# Reading a nanobody interface on a Bartonella cobalamin biosynthesis protein

## The surface the binder covers

The target is a cobalamin biosynthesis protein from an unclassified Bartonella, and the sequence shown may be a single domain of it. Cobalamin is vitamin B12. The binder, a nanobody, covers a largely greasy patch: a strand rich in large hydrophobic residues, with helices and loops around it that add a few charged and polar groups.

Target sequence: MMCDIIKKKYCLAVGASSKANNIDAVKELQQALDGLEIQFSFIATLDKFRHSVWLPYLESYFAVPIFLLPISSLQKHQPHIEKPSMKVFQETGYYGIAEALALAAFDGNAKLIVPKTVCCGFTYAIACENF

Starting binder: QVQLQESGGGLVQPGGSLRLSCAASGFTIERAVMGWFRQAPGKEREFVAASYGFIPRTNYADSVKGRFTISTDNAKNTVYLQMNSLNSGDTAVYYCAAQEGRFTPRFRESDVDYWGQGTQVTVSS

Here is the predicted structure of the unmutated complex.
Amino acid sequence: MMCDIIKKKYCLAVGASSKANNIDAVKELQQALDGLEIQFSFIATLDKFRHSVWLPYLESYFAVPIFLLPISSLQKHQPHIEKPSMKVFQETGYYGIAEALALAAFDGNAKLIVPKTVCCGFTYAIACENF
Amino acid sequence: QVQLQESGGGLVQPGGSLRLSCAASGFTIERAVMGWFRQAPGKEREFVAASYGFIPRTNYADSVKGRFTISTDNAKNTVYLQMNSLNSGDTAVYYCAAQEGRFTPRFRESDVDYWGQGTQVTVSS
């Protein structure tokens, strides 16, 4: 038996609407996340946010790896992410995908510990890996 | 200043096993994607396996699934490739590869930031 302690990994999953296009919104999100007192192992978001104005700020602030997921990878991990969910996604600006992102980042081998939460044009969720 | 040093290659009989090692310096593998590619003579370099250091995620090429296992030792900053049930199709130069920064679910050759020099694996008939 290994003597090492297996440490659980935590994922912060972030989705954003067009309203999350300014520094004040990112700072509010950073403050809300700090209040949770969770050490994230990485941040997951959609690949389409690769060039967003807000992502470099989160990357620099938390100093953790960024895992960019294509939206197609979310369908397995959320019953609500089907063809109708893409329409909601387009209309509401990604608020409904944060939980699917968090689970998809672990290929489904995870438990949500902070459910979908809306803040300042962002939606986030937090998952912890299963053993 | 980043270096990837492979070792463990050699000559092996069909059905045999080898374990490749890749010691990394200049970055921490726990925060990176580490992987292996291979290139047989006259062929394009192809993906073999990847391990995402920050999550329990591994990817394998279909041709090696069930036979090869990628693993890491964070304390030694080293990634391994355990190769079992080797056959002549596995003969190639094996390259350690690393990516830092931002990642996707697939570890493609175009994503690689750092390459090792390669280690030869030869499966004799």

Residues are numbered sequentially along each chain shown, not by an antibody scheme. Structures and outcomes alike are computed: each change in binding is a structure prediction model's rating of the interface, not a measurement.

At the center of the patch lie target residues I66, F67, L68 and L69, with F42, P65, P70 and F106 nearby. K9, R50, E59, S73 and D107 supply charge or polarity. In the starting model, three binder loops meet this surface. In CDR1, E30 forms a salt bridge with target K9, while R31 hydrogen-bonds to the backbone of A63 and rests on P65. In CDR2, Y52, F54 and I55 all touch F67. In CDR3, R102 pairs with E59, F103 shares backbone hydrogen bonds with I66 and L68, and P105 sits on F67, L69 and P70.

Each step below alters the incumbent, meaning the best design so far, and is compared with it. Try answering each question before reading on.

## CDR3 and CDR2 over the greasy strand

Step 1. If T104V went into the binder, would the complex with the target be more or less stable?

Prediction: Less stable. The incumbent stays. T104, in CDR3, only grazes target residues R50, F67 and L68, and V104 grazes the same three. The contacts therefore do not explain the drop. One possible reason is that valine lacks threonine's polar hydroxyl group.

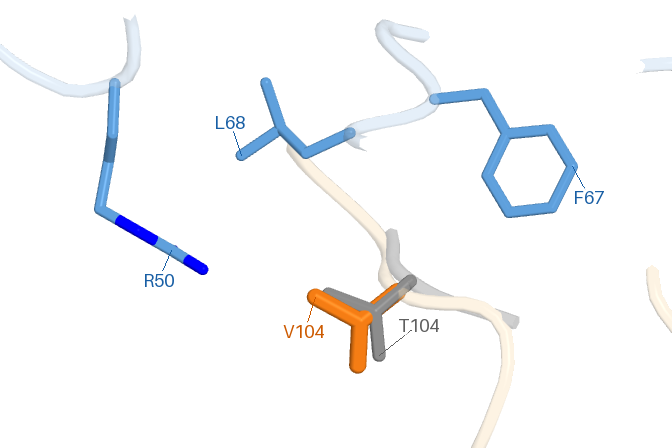
Close-up of T104V, with the old side chain in gray, the new one in orange and target residues R50, F67 and L68 in blue. Only one of the repeated predictions is pictured each time, with dashes for its possible hydrogen bonds; the discussion ignores those that don't recur across predictions.

Step 2. Does I55E strengthen how the binder holds onto the target?

Prediction: No, binding gets weaker. The incumbent stays. I55, in CDR2, lies against target residues F42, F67 and F106; E55 keeps F42 and F106 but loses F67. The backbone of G53 gains a hydrogen bond to K9, while binder R108 comes near R50, which has the same charge. The likely problem is a charged side chain among aromatic rings.

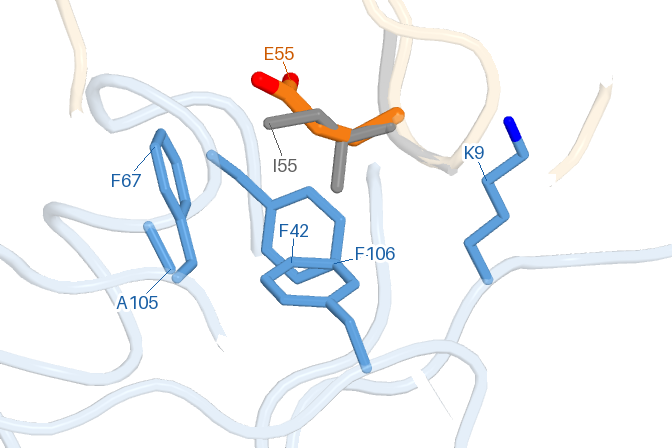
Close-up of I55E with target residues K9, F42, F67, A105 and F106.

Step 3. Good or bad for binding: P105I?

Prediction: Bad. The incumbent stays. P105, in CDR3, touches target residues F67, L69 and P70. I105 holds onto F67 and P70 but loses L69, and nearby R102 lets go of L68. Isoleucine is greasy too, so polarity is not the issue; the reduced hydrophobic contact may be.

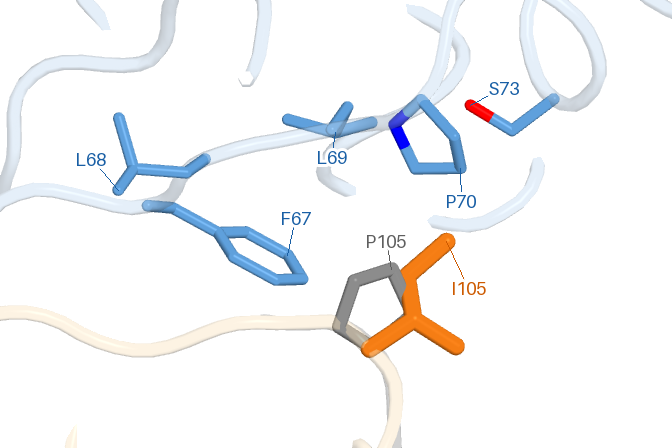
Close-up of P105I with target residues F67, L68, L69, P70 and S73.

## CDR2 and its neighbors

Step 4. Could you kindly advise whether I55L weakens or strengthens the binder's grip on the target?

Prediction: Neither, the grip is essentially unchanged. The incumbent stays. L55 still rests on target residues F42 and F67, though it no longer reaches F106. Leucine and isoleucine are similar in size and equally greasy, which probably explains why the swap is tolerated here when glutamate is not.

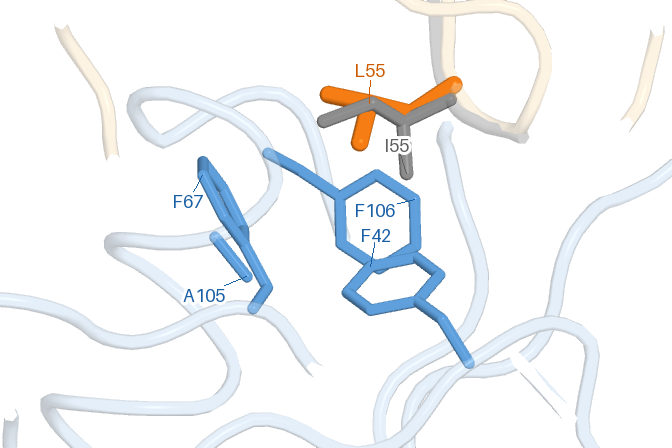
Close-up of I55L with target residues F42, F67, A105 and F106.

Step 5. With I55R/R102I/T104K in the binder, would the complex be more or less stable?

Prediction: Much less stable. The incumbent stays. The model does not place any of the three new side chains with confidence, so there are no new contacts to interpret. What is at stake is clear: I55's greasy contacts, and R102's salt bridge with target E59 and hydrogen bond to the backbone of R50. Isoleucine cannot form that salt bridge, but the three substitutions arrive together and the loss cannot be divided among them.

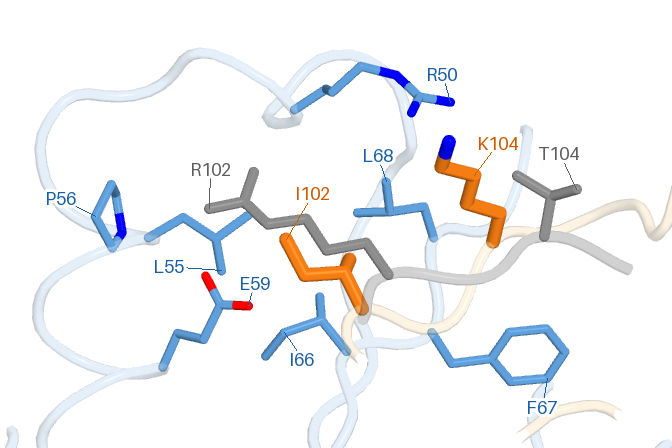
Close-up of R102I and T104K, laid onto the earlier design's pose, with target residues R50, L55, P56, E59, I66, F67 and L68.

Step 6. Does R57I strengthen how the binder holds onto the target?

Prediction: No, binding gets much weaker. The incumbent stays. R57, in CDR2, merely grazes target residues F67 and D107, and the model has no trustworthy position for I57. Such light contact hardly accounts for so large a drop. One inference is that the positive charge matters near the acidic D107, and isoleucine has none.

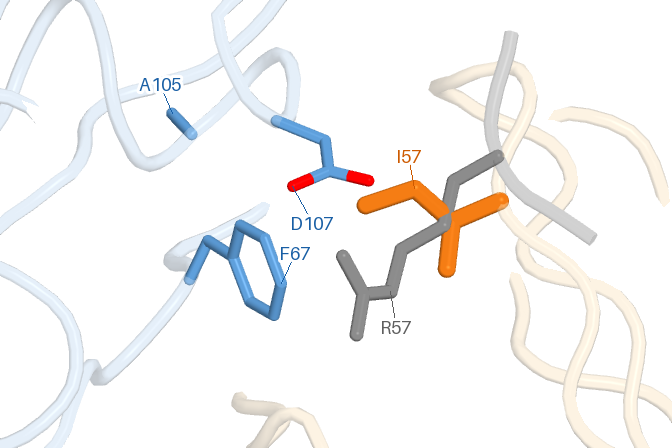
Close-up of R57I with target residues F67, A105 and D107.

## The CDR3 backbone pairing and the CDR1 salt bridge

Step 7. Good or bad for binding: F103W?

Prediction: Neither good nor bad. The incumbent stays. W103 keeps F103's contact with target P65 and its backbone hydrogen bonds with I66 and L68, and it adds F67. Elsewhere, F54 shifts from F67 to K9, and R102 loses I66. The gains and losses appear to offset each other.

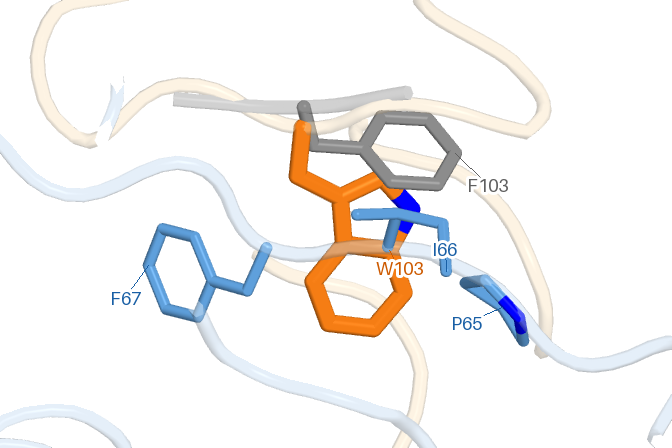
Close-up of F103W with target residues P65, I66 and F67.

Step 8. Does F103L weaken or strengthen the grip of this binder on the target?

Prediction: Strengthens it. F103L is carried forward into the new incumbent. L103 keeps the contact with target P65 and the backbone hydrogen bonds with I66 and L68. Around it, F54 loses P65 and R102 loses I66, so the contact list shows only losses and does not explain the gain. It does show that an aromatic ring is not required here.

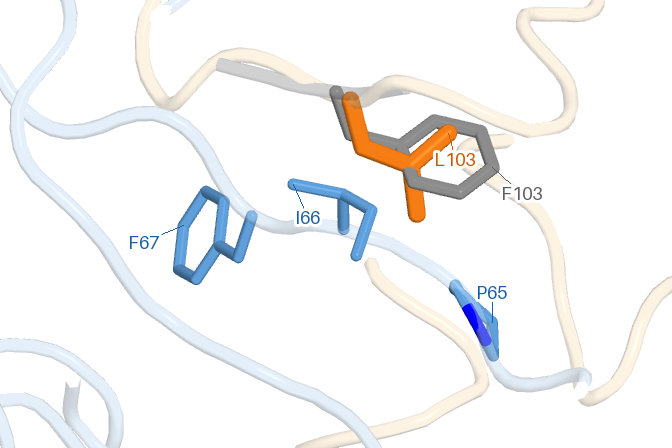
Close-up of F103L with target residues P65, I66 and F67.

Step 9. If E30D went into the binder, would the complex be more or less stable?

Prediction: About equally stable. The incumbent stays. E30, in CDR1, forms a salt bridge with target K9, whereas D30 has no steady contact with the target. Aspartate carries the same charge on a shorter side chain, which may leave it out of reach. The unchanged outcome suggests that this salt bridge adds little to the predicted binding.

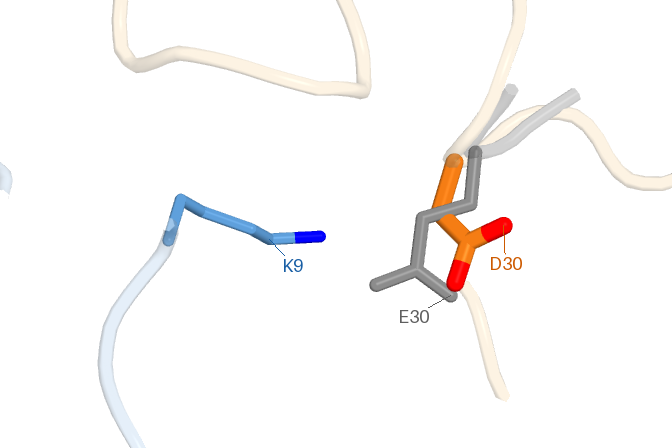
Close-up of E30D with target residue K9.

## The approach to CDR3 and the aromatic in CDR2

Step 10. Does G101Y strengthen how the binder holds onto the target?

Prediction: No, binding gets much weaker. The incumbent stays. G101, in CDR3, shares a backbone hydrogen bond with target I66. Y101 loses it and only skims E59, P65 and I66. R102 regains I66, but I55 comes away from F67. The likely reason is size: glycine has no side chain, and tyrosine's bulk must go somewhere.

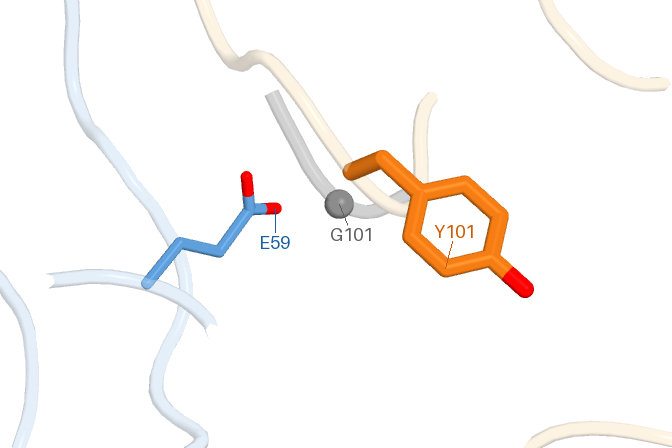
Close-up of G101Y with target residue E59.

Step 11. Good or bad for binding: P56M/R102W/T104L?

Prediction: Very bad. The incumbent stays. Before the change, P56 and T104 touch the target only lightly, while R102 pairs with target E59, hydrogen-bonds to the backbone of R50 and lies against L55 and L68. None of the replacements is placed with confidence. Tryptophan cannot form R102's salt bridge, which may contribute, but the result belongs to all three substitutions together.

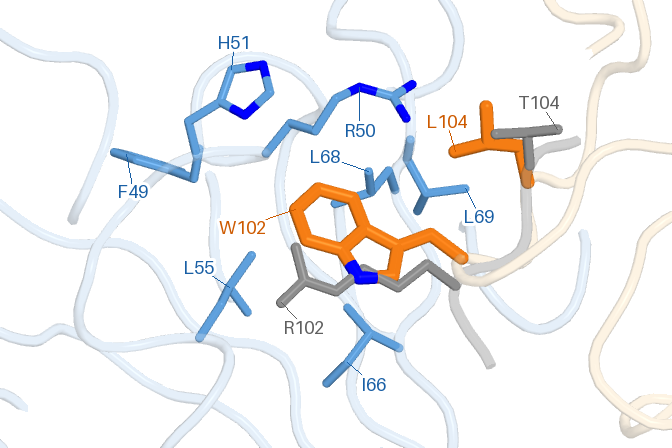
Close-up of R102W and T104L with target residues F49, R50, H51, L55, I66, L68 and L69.

Step 12. Would Y52R weaken or strengthen the binder's grip on the target?

Prediction: Weakens it, and by a large margin. The incumbent stays. Y52, in CDR2, rests on target F67; R52 gives that up for a salt bridge with D107. R57 also gains a salt bridge with D107 and a hydrogen bond to the backbone of F106, and R102 regains I66. These gains point the wrong way, so the contacts alone do not explain the result. Losing an aromatic ring from greasy F67 may cost more than the new charge pairs return.

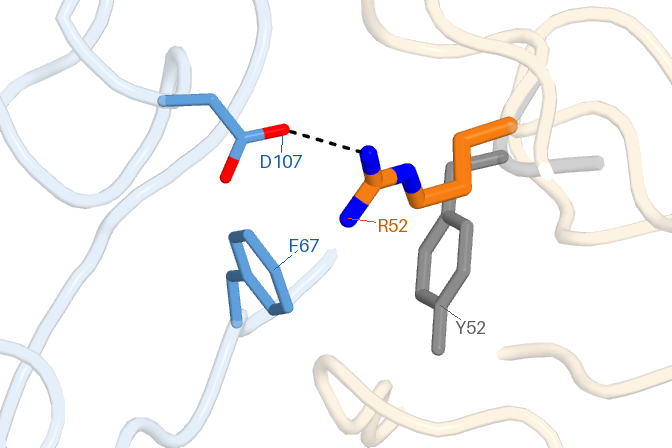
Close-up of Y52R with target residues F67 and D107.

## The CDR3 contact ridge

Step 13. If R102Y/P105E/S110E went into the binder, would the complex be more or less stable?

Prediction: More stable. All three substitutions are carried forward, alongside F103L. Y102 gives up R102's salt bridge with target E59 and its hydrogen bond to the backbone of R50, but still touches L55, E59 and L68 and adds I66. E105 loses L69 yet gains a hydrogen bond to S73 and a backbone one with L68. Position 110 has no steady target contact before or after. Elsewhere, F54's backbone hydrogen-bonds to K9, and R57 hydrogen-bonds to the backbone of A104 and A105. An aromatic on a greasy surface and a polar partner for S73 both make sense, but nothing here separates their shares.

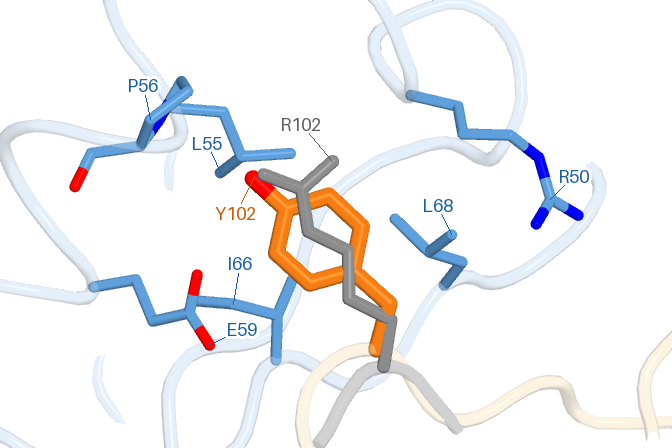
Close-up of R102Y with target residues R50, L55, P56, E59, I66 and L68.

Step 14. Does G101P/Y102V/L103H strengthen how the binder holds onto the target?

Prediction: No, binding gets much weaker. The incumbent stays. P101 keeps the backbone hydrogen bond with target I66 and touches E59. V102 retains I66 and L68 but loses L55 and E59. H103 keeps P65 and the backbone pairing, adds a hydrogen bond to the backbone of I66, and loses F67. F54 gains P65. Valine's smaller side chain probably covers less surface than tyrosine's, though the three effects cannot be separated.

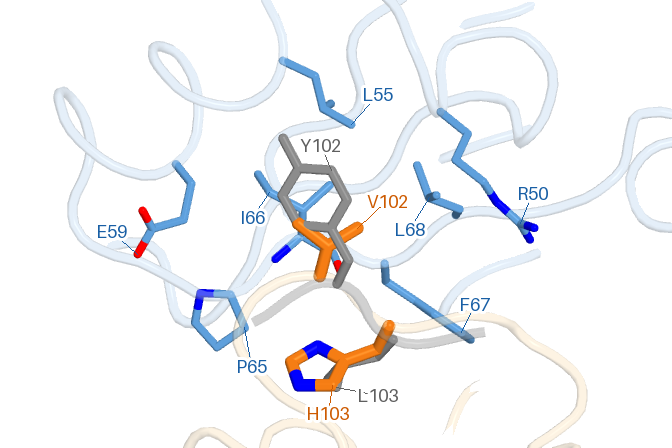
Close-up of Y102V and L103H with target residues R50, L55, E59, P65, I66, F67 and L68.

Step 15. Good or bad for binding: R57S/Y102P/L103I?

Prediction: Very bad. The incumbent stays. S57 has no steady target contact, so R57's touch on target F67 and its hydrogen bonds to the backbone of A104 and A105 disappear. P102 loses L55 and E59. I103 keeps its backbone pairing but leaves P65 and F67. Y52 also loses F67, and G101 its backbone hydrogen bond with I66; F54's new contact with P65 is the one gain. Such broad loss of contact fits the outcome, without singling out one substitution.

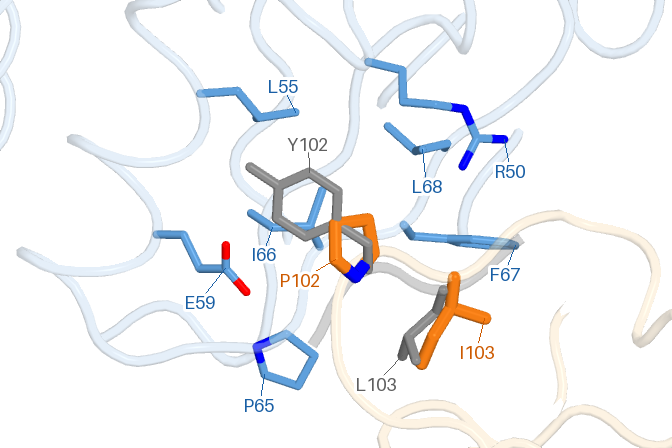
Close-up of Y102P and L103I with target residues R50, L55, E59, P65, I66, F67 and L68.

## The tip of CDR2

Step 16. Does F54I weaken or strengthen this binder's hold on the target?

Prediction: Strengthens it. F54I is carried forward. F54 touches target residues F42 and F67, and its backbone hydrogen-bonds to K9; I54 trades these for contact with K9 and P65. R31 adds V64, and P56 adds K9 and F106. In exchange, I55 loses F106, R57 loses its bond to the backbone of A105, and G101 loses its backbone bond with I66. Perhaps the smaller greasy side chain lets its neighbors settle closer, but the mixed contacts do not prove it.

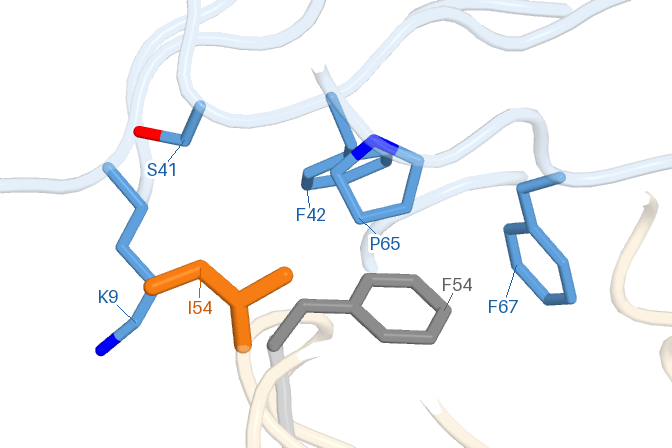
Close-up of F54I with target residues K9, S41, F42, P65 and F67.

## The finished interface

The overall best design is the one that carries F54I, R102Y, F103L, P105E and S110E. It is predicted to bind far better than the starting binder, and the model is confident in its interface. Whether it binds in reality is unknown.

Final binder: QVQLQESGGGLVQPGGSLRLSCAASGFTIERAVMGWFRQAPGKEREFVAASYGIIPRTNYADSVKGRFTISTDNAKNTVYLQMNSLNSGDTAVYYCAAQEGYLTERFREEDVDYWGQGTQVTVSS

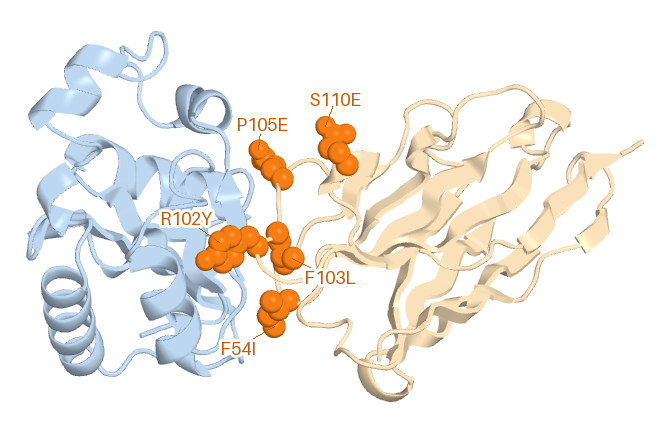
The whole final complex, with the target in pale blue, the binder in pale orange and the side chains that differ from the start as orange spheres.

## What this target wants from a binder

The predictions favor greasy side chains in CDR2 facing F42, P65 and F67 of the target. At position 55, isoleucine and leucine score about alike, while glutamate does worse. At 54, isoleucine is preferred to phenylalanine. Position 52 favors tyrosine over arginine, even though arginine finds a charge partner. Position 57 favors arginine: isoleucine alone is far worse, and serine appears only within a losing group.

In CDR3, the predictions favor glycine over tyrosine at 101 and leucine over phenylalanine or tryptophan at 103, where the backbone pairs with I66 and L68. Tyrosine at 102 and glutamate at 105 look suited to the greasy ridge and to S73, but they arrive together with S110E, so their separate value is unproven. Isoleucine at 105 is disfavored, as is valine at 104.

The main things to avoid are charge pointed at the aromatic patch, bulk at 101, and trust in a new salt bridge or a longer contact list by itself. The pair between E30 and K9 can be lost at little predicted cost, and some of the gains come without contacts that explain them.